Mutating a minibinder against bacterial 50S ribosomal protein L30

The target is bacterial 50S ribosomal protein L30: MKEGLKVKVRQIRSAAGRMKQVGATLSALGLGRIGREREHVINAPIWGMLRRVRHLIRVTESQSAAEN

The starting minibinder is: DGDDDEEDEEEELEEMIEEALTALMEKPGVSPSEIQRLIVEYFNLVTEIYEAPSKKARKKARRKLRRFFEKLLKLLQ

A model of the two together, with the target as the first chain:
């Protein structure tokens, strides 16, 4: 079994009306539009970005380990 | 009763949870998969609160978030 699980991060709300650094954080995560989705490995930098935009995204478990 | 000034408490709780999760990421003995599960659970709860269809549902979801924080504190011990 492989470790280092990934999460899928999907933007579900607009950054409109938020601080400018919120938009920059979404861009750094590979998002920027509602409906965009990216996989990220959980680590300290990614966690810091996710918490900055916690109200704008949905995080789900990556499907990469769907065997069994 | 009916005090509805919950917004500041919710943000404070979210910040405390996020610090607890950060500490868990640095703690030896906590597996990456457990951290992933906790983070996914956290964001699901945050989404539940934000998308709650009523004030009653939001209050219920916020109670779940408090229980989640208590779980994190036990894990940090």
């Amino acid at each position: 079994m492989k470790e280092g699980l990934k999460v899928k991060v999907r933007q579900i709300r607009s950054a409109a009306g938020r601080m400018k650094q919120v938009g920059a954080t979404l861009s750094a995560l590979g998002l920027g539009r509602i409906g965009r989705e990216r996989e990220h490995v959980i680590n300290a930098p990614i966690w810091g970005m996710l918490r900055r935009v916690r109200h704008l995204i949905r995080v789900t478990e990556s499907q990469s380990a769907a065997e069994n | 009763d009916g005090d509805d000034d919950e917004e500041d408490e919710e943000e404070e709780l979210e910040e405390m949870i996020e610090e607890a999760l950060t500490a868990l990421m640095e703690k030896p003995g906590v597996s990456p998969s457990e951290i992933q599960r906790l983070i996914v659970e956290y964001f699901n709860l945050v989404t539940e609160i934000y998308e709650a269809p009523s004030k009653k549902a939001r209050k219920k979801a916020r109670r779940k978030l408090r229980r989640f924080f208590e779980k994190l504190l036990k894990l940090l011990q």

All structures and binding outcomes described here are computed predictions, not experimental measurements.

The first design combines the binder mutations p.Glu14Gln and p.Ile39Met. Glu14, on helix 1, forms a salt bridge with target Arg54 and a hydrogen bond to target His55, while Ile39, on helix 2, rests against target Ile42 and Trp47. By the score, the pair is inferior to the starting sequence, our initial baseline. Met39 keeps the same partners, but Gln14 has only a hydrogen bond to Arg54. The lost charge is a plausible cause, although the mutations are not separated.

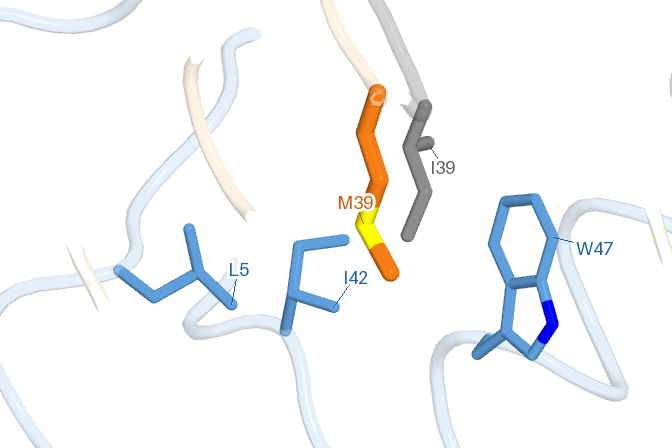
Binder p.Ile39Met with target Leu5, Ile42 and Trp47; in close-ups the old side chain is gray, the new one orange and the target's residues blue. In every panel, a dashed line is a polar contact in that particular model; some don't hold up in repeat predictions, and the text doesn't count them.

With p.Glu15Asp we shorten a helix 1 side chain that has no consistent contact with the target. Predicted binding is essentially unchanged. Asp15 forms a salt bridge with target Arg54, but binder Glu14 and Glu18 already pair with that arginine, so another acid may add little.

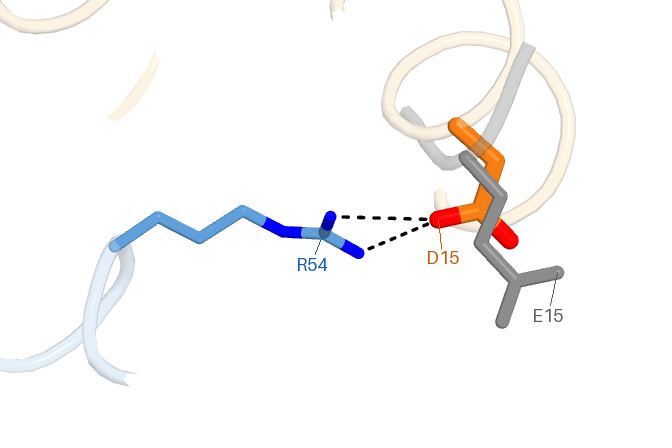
Binder p.Glu15Asp beside target Arg54.

Next come p.Tyr42Leu and p.Tyr50Trp on helix 2. Tyr42 lies against target Trp47, and Tyr50 hydrogen bonds to target Arg13 and Arg18 while leaning on Arg13 and His55. This design is expected to be a weaker binder. Leu42 still touches Trp47, but the binder shifts and Trp50 settles against target Arg51 and Arg54. Binder Glu14 loses its salt bridge and Glu18 some of its packing, which suggests that the new arrangement comes at the expense of helix 1.

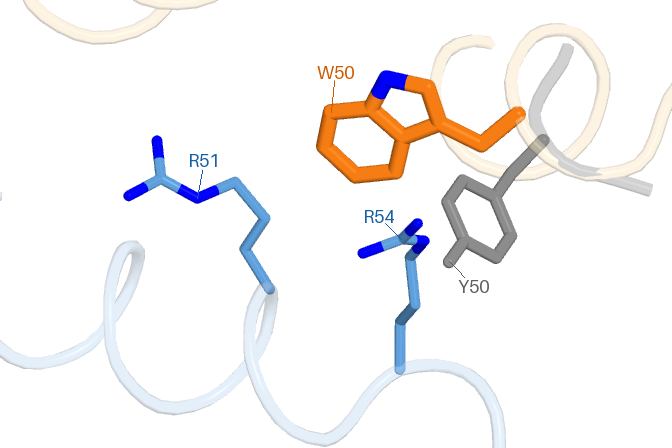
Binder p.Tyr50Trp with target Arg51 and Arg54, the old binder superposed on the new pose.

Another helix 2 pair is p.Gln36Ile and p.Ile39Thr. Gln36 touches target Leu5 and Glu61 and hydrogen bonds to the backbone of target Lys6; Ile39 contacts target Ile42 and Trp47. The result is inferior by the score. Ile36 lies along target Leu5, Lys6, Val7 and Glu61, but its side chain cannot hydrogen bond, and the smaller, more polar Thr39 reaches only Trp47. Either loss could matter.

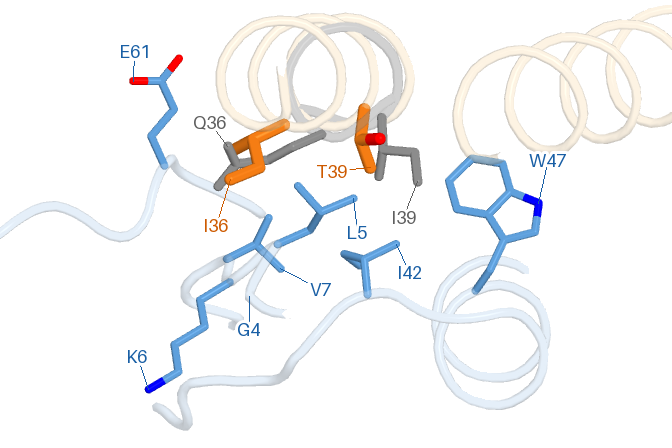
Binder p.Gln36Ile and p.Ile39Thr among target Leu5, Lys6, Val7, Ile42, Trp47 and Glu61.

Now take p.Glu18Arg with p.Phe43Val. Glu18, on helix 1, sits against target Trp47 and forms salt bridges with target Arg51 and Arg54. Phe43, on helix 2, nestles among target Trp47, Leu50, Arg54, Ile57 and Val59. A far weaker binder is expected, and the complex can no longer be modelled reliably. Placing a positive charge beside the arginines and shrinking a well-packed hydrophobic side chain are both likely liabilities.

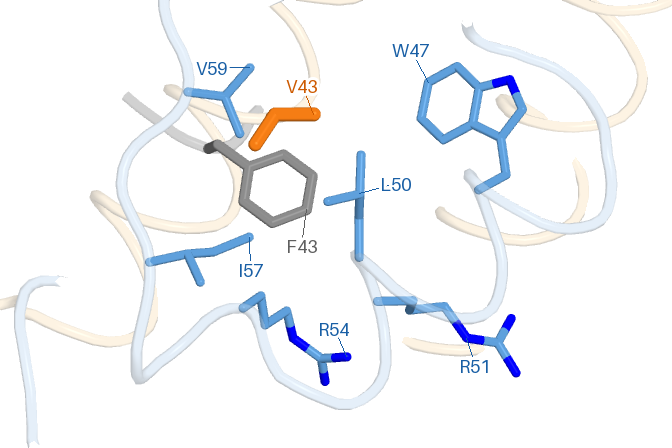
Binder p.Phe43Val with target Trp47, Leu50, Arg51, Arg54, Ile57 and Val59.

The combination of p.Gln36Ala and p.Phe43His removes the amide that bonds to the target's Lys6 backbone and changes the ring beside target Trp47 and Leu50. By the score it is level with the baseline, and it is not kept. Ala36 touches target Leu5 and Ile42, while His43 retains target Arg54, Ile57 and Val59 but loses Trp47 and Leu50. A flat ring may preserve enough of the fit, or the mutations may offset each other.

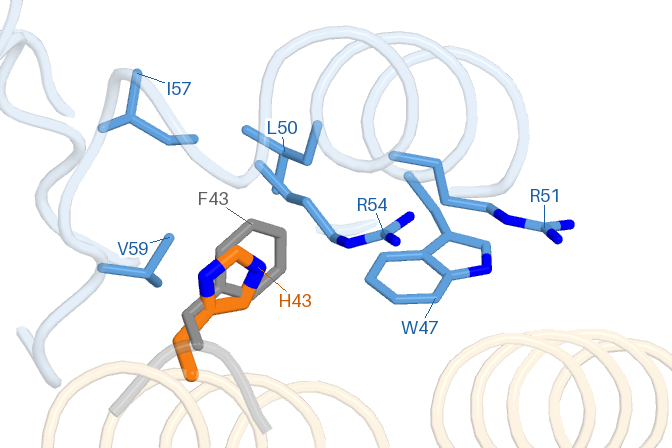
Binder p.Phe43His with target Trp47, Leu50, Arg51, Arg54, Ile57 and Val59.

Near the start of helix 2, p.Ser33Glu replaces a serine that only grazes target Leu5. The design is expected to bind about as well as the baseline. Glu33 makes the same marginal contact, so this position probably lies too far out for its charge to count.

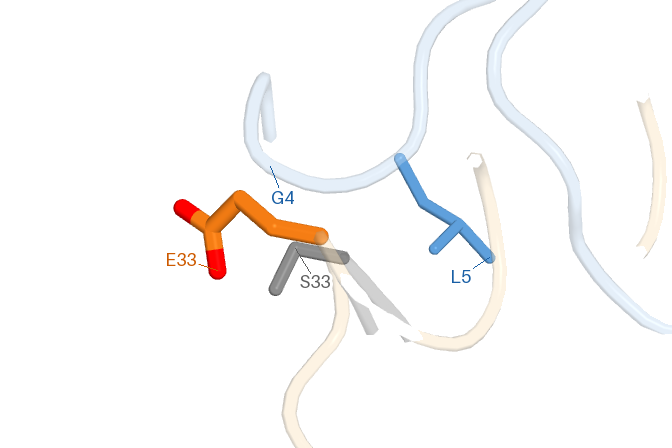
Binder p.Ser33Glu near target Gly4 and Leu5.

In p.Tyr42Arg, the binder tyrosine lying against target Trp47 becomes a long, basic residue. This is inferior by the score. Arg42 still reaches the tryptophan but brings its charge close to target Arg54. Binder Glu18 loses its salbridge to that arginine, and binder Thr22 its hydrogen bond to Trp47. Repulsion probably unsettles the neighborhood.

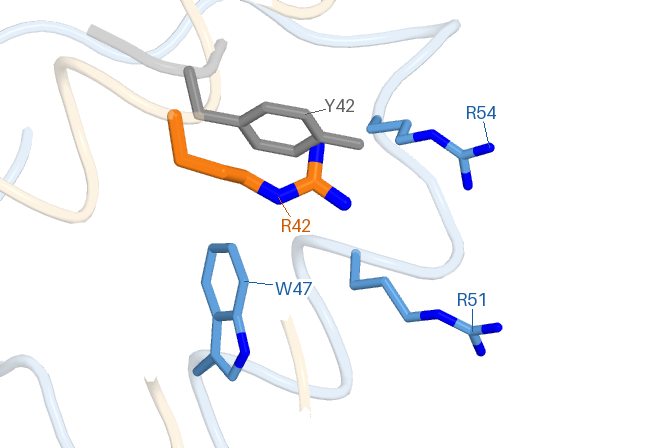
Binder p.Tyr42Arg with target Trp47, Arg51 and Arg54.

The mutations p.Glu18Gln and p.Val40Gln alter the acid paired with target Arg51 and Arg54 and a helix 2 valine resting on target Val59, Thr60 and Glu61. The prediction is for a weaker binder, with no dependable placement on the target. Gln18 cannot form salt bridges, and Gln40 puts a flexible polar group where a compact hydrophobic one sat, so either might be responsible.

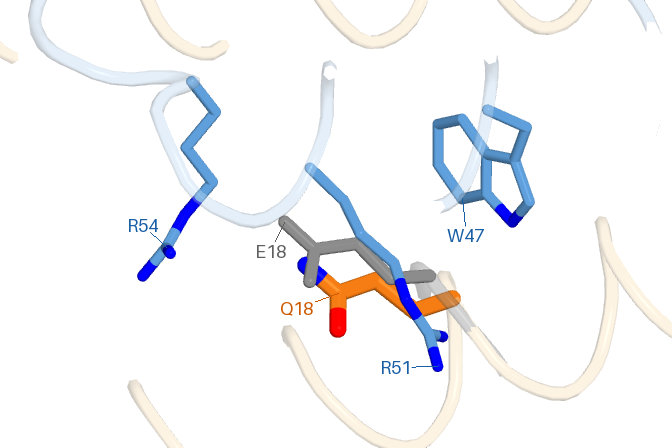
Binder p.Glu18Gln with target Trp47, Arg51 and Arg54.

Further along helix 2, p.Thr47Glu changes a threonine that just brushes target Ile12, Ile57 and Arg58. The design is superior by the score and becomes the baseline. Binder Glu47 lies against Ile12 and forms a salt bridge with Arg58, which gives up its pairing with binder Glu51. The longer side chain seems to supply both reach and a complementary charge. Elsewhere, binder Gln36 moves its hydrogen bond from the backbone of target Lys6 to that of Ser62.

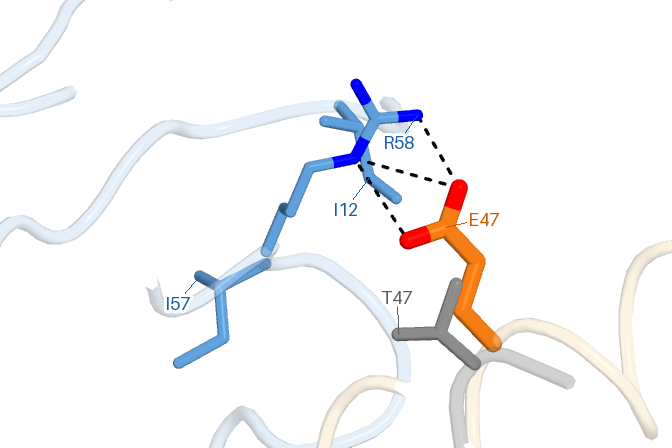
Binder p.Thr47Glu with target Ile12, Ile57 and Arg58.

On this background, p.Tyr42Asp replaces a binder tyrosine that now makes only glancing contact with target Arg54. It proves far inferior by the score, and no reliable binding arrangement emerges. So slight a contact does not explain the drop. Since arginine also fares poorly here, the ring may support the binder's own packing, or the site may tolerate neither charge.

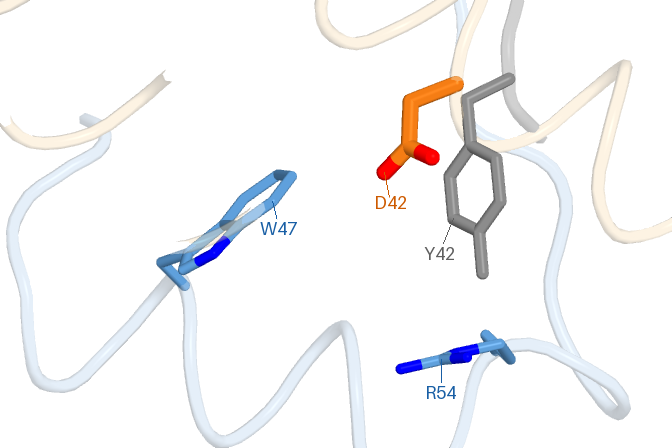
Binder p.Tyr42Asp with target Trp47 and Arg54.

In the loop between helices 1 and 2, p.Pro28Asp changes a proline that skims target Lys2. Expected binding stays about the same. Asp28 also only skims the lysine and forms no salt bridge, suggesting that an acid gains little from mere proximity to a base.

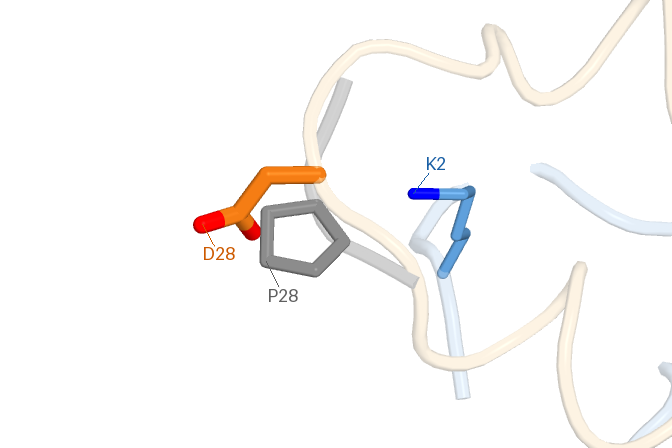
Binder p.Pro28Asp near target Lys2.

With p.Gln36Ser we shorten the binder residue that now touches target Glu61 and bonds to the target's Ser62 backbone. A weaker binder is expected. Ser36 instead contacts target Gly4, Leu5 and Ile42 and hydrogen bonds to the Leu5 backbone. Meanwhile binder Ile35 comes off Leu5 and binder Glu47 off target Ile12, so the new local fit may cost packing elsewhere.

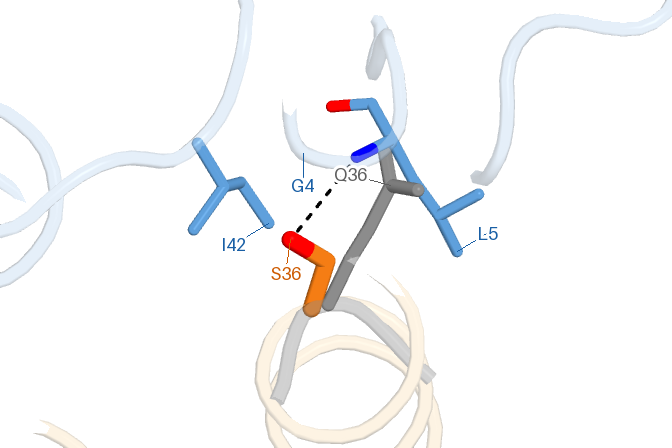
Binder p.Gln36Ser with target Gly4, Leu5 and Ile42, the old binder superposed on the new pose.

The next design joins p.Ile35His to p.Phe43Met. Ile35, early in helix 2, lies against target Lys2 and Leu5, and Phe43 occupies the patch around target Trp47, Leu50, Ile57 and Val59. By the score, this is far inferior to the baseline. His35 makes no lasting target contact, whereas Met43 keeps the phenylalanine's partners except Ile57. Both the lost hydrophobic contact at position 35 and the missing ring at 43 could contribute.

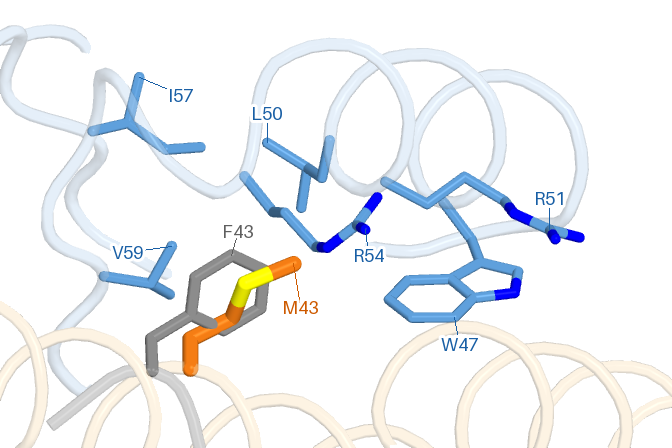
Binder p.Phe43Met with target Trp47, Leu50, Arg51, Arg54, Ile57 and Val59.

The mutation p.Glu14Asp takes a methylene out of the binder glutamate that lies along target Arg54, pairs with its charge and hydrogen bonds to target His55. The design is expected to be a far weaker binder. Asp14 retains the salt bridge but loses the packing and the His55 bond, and binder Glu47 leaves target Ile12. Charge alone appears insufficient here; glutamate's length probably lets it serve both partners.

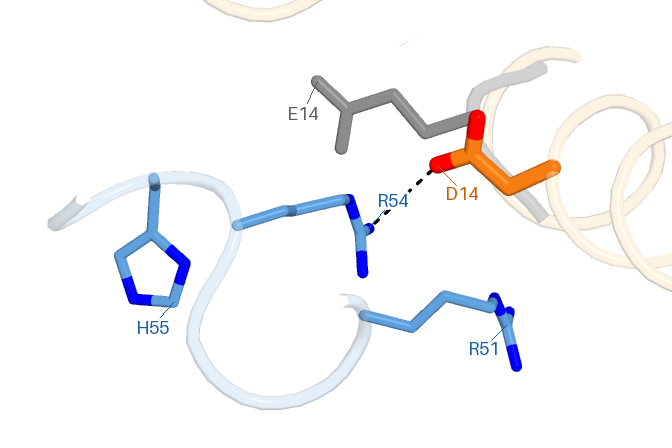
Binder p.Glu14Asp with target Arg51, Arg54 and His55.

One helical turn along, p.Glu18Met replaces the acid that rests on target Trp47 and pairs with target Arg51 and Arg54. This one is inferior by the score. Met18 still lies against Trp47 and Arg51, but the salt bridges are gone, and a new one between binder Glu15 and Arg51 apparently does not compensate. Position 18 seems to need charge as well as bulk.

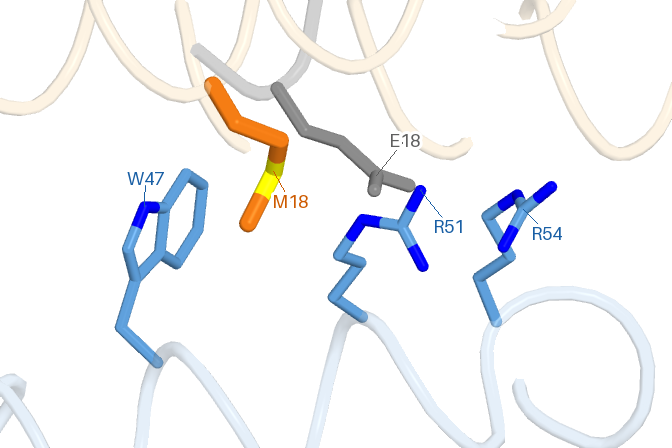
Binder p.Glu18Met with target Trp47, Arg51 and Arg54.

At opposite ends of helix 2 are p.Pro32Val and p.Tyr50Asp. In the baseline, Pro32 contacts target Lys2 and Leu5, and Tyr50 leans on target Arg13 and His55. The pair is expected to make a stronger binder, and both mutations join Glu47 in the new baseline. Val32 keeps the proline's partners. Asp50 forms a salt bridge with Arg13, in place of binder Glu51, and both touches and hydrogen bonds to His55. These polar contacts are an attractive explanation, but valine's share cannot be separated out. Binder Gln36 also returns its hydrogen bond to the target's Lys6 backbone.

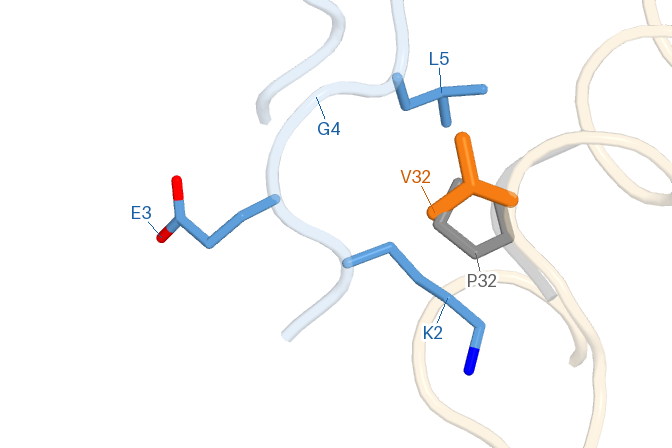
Binder p.Pro32Val with target Lys2, Glu3, Gly4 and Leu5.

With p.Gln36Tyr, an aromatic ring replaces the binder amide that bonds to the target's Lys6 backbone and touches target Glu61. The outcome is far inferior by the score. Tyr36 lies against target Leu5, Ile42 and Asn43, the binder shifts, and the backbone of binder Lys27 and Val30 loses its hydrogen bonds to target Lys2. Accommodating the ring probably pulls the loop out of position.

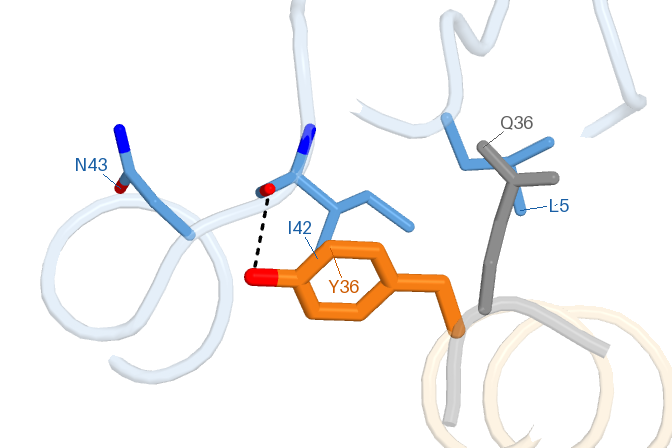
Binder p.Gln36Tyr with target Leu5, Ile42 and Asn43, the old binder superposed on the new pose.

The pair p.Ile35Glu and p.Ile39Glu changes successive turns of helix 2, where Ile35 contacts target Lys2 and Leu5 and Ile39 contacts target Leu5 and Trp47. A far weaker binder is predicted, and its position on the target is too uncertain to read contacts from. Burying carboxylates against leucine and tryptophan is likely to be costly, although neither mutation is tested alone.

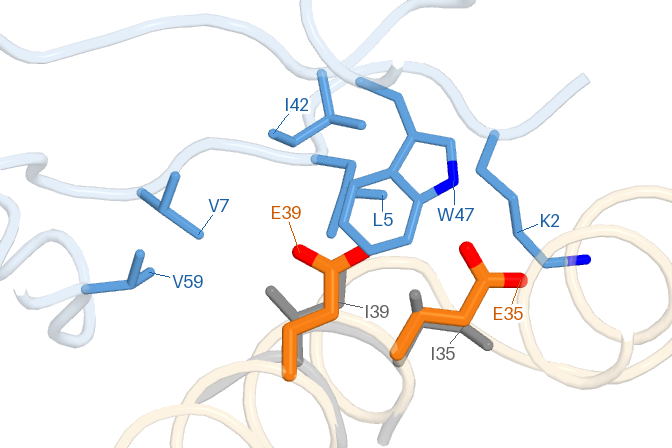
Binder p.Ile35Glu and p.Ile39Glu with target Lys2, Leu5, Val7, Ile42, Trp47 and Val59, the variant superposed on the earlier design's pose.

The best design overall carries p.Pro32Val, p.Thr47Glu and p.Tyr50Asp. It has a confidently predicted interface and is expected to be a far stronger binder than the start.

Its sequence is: DGDDDEEDEEEELEEMIEEALTALMEKPGVSVSEIQRLIVEYFNLVEEIDEAPSKKARKKARRKLRRFFEKLLKLLQ

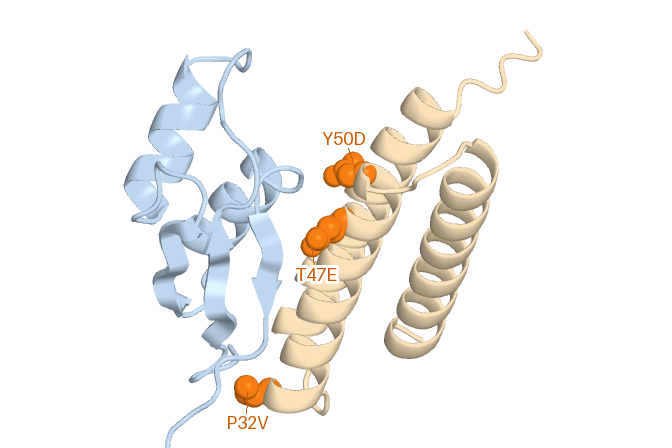
The whole final complex, with the target pale blue, the binder pale orange and side chains that differ from the start as orange spheres.

For this target, the predictions favor a hydrophobic center bordered by well-placed acids. Binder Leu21, Met25, Ile39 and Phe43 gather around target Trp47, with binder Thr22 adding a hydrogen bond. Binder Val32 and Ile35 cover target Lys2 and Leu5, and binder Val40 rests on target Val59 to Glu61. Nonpolar side chains look preferable at binder positions 35, 39 and 40, and a flat ring at 43, although that evidence comes from paired mutations.

Along the target's basic surface, the predictions favor glutamate at binder position 14 for target Arg54 and His55, at 18 for target Arg51 and Arg54, and at 47 for target Arg58 and Ile12. Aspartate at binder position 50, tested only alongside Val32, suits target Arg13 and His55. Glutamine is the safest choice at binder position 36, where serine and tyrosine both disturb other contacts, though alanine's tolerance alongside His43 suggests that the hydrogen bond is dispensable.

The changes to avoid in the binder are shortening Glu14, removing the charge of Glu14 or Glu18, replacing Tyr42 with either charge, and putting acids into the hydrophobic center. Extra acids at the fringe bring no predicted gain; they appear to help where they can reach a basic target residue and pack against the surface beside it.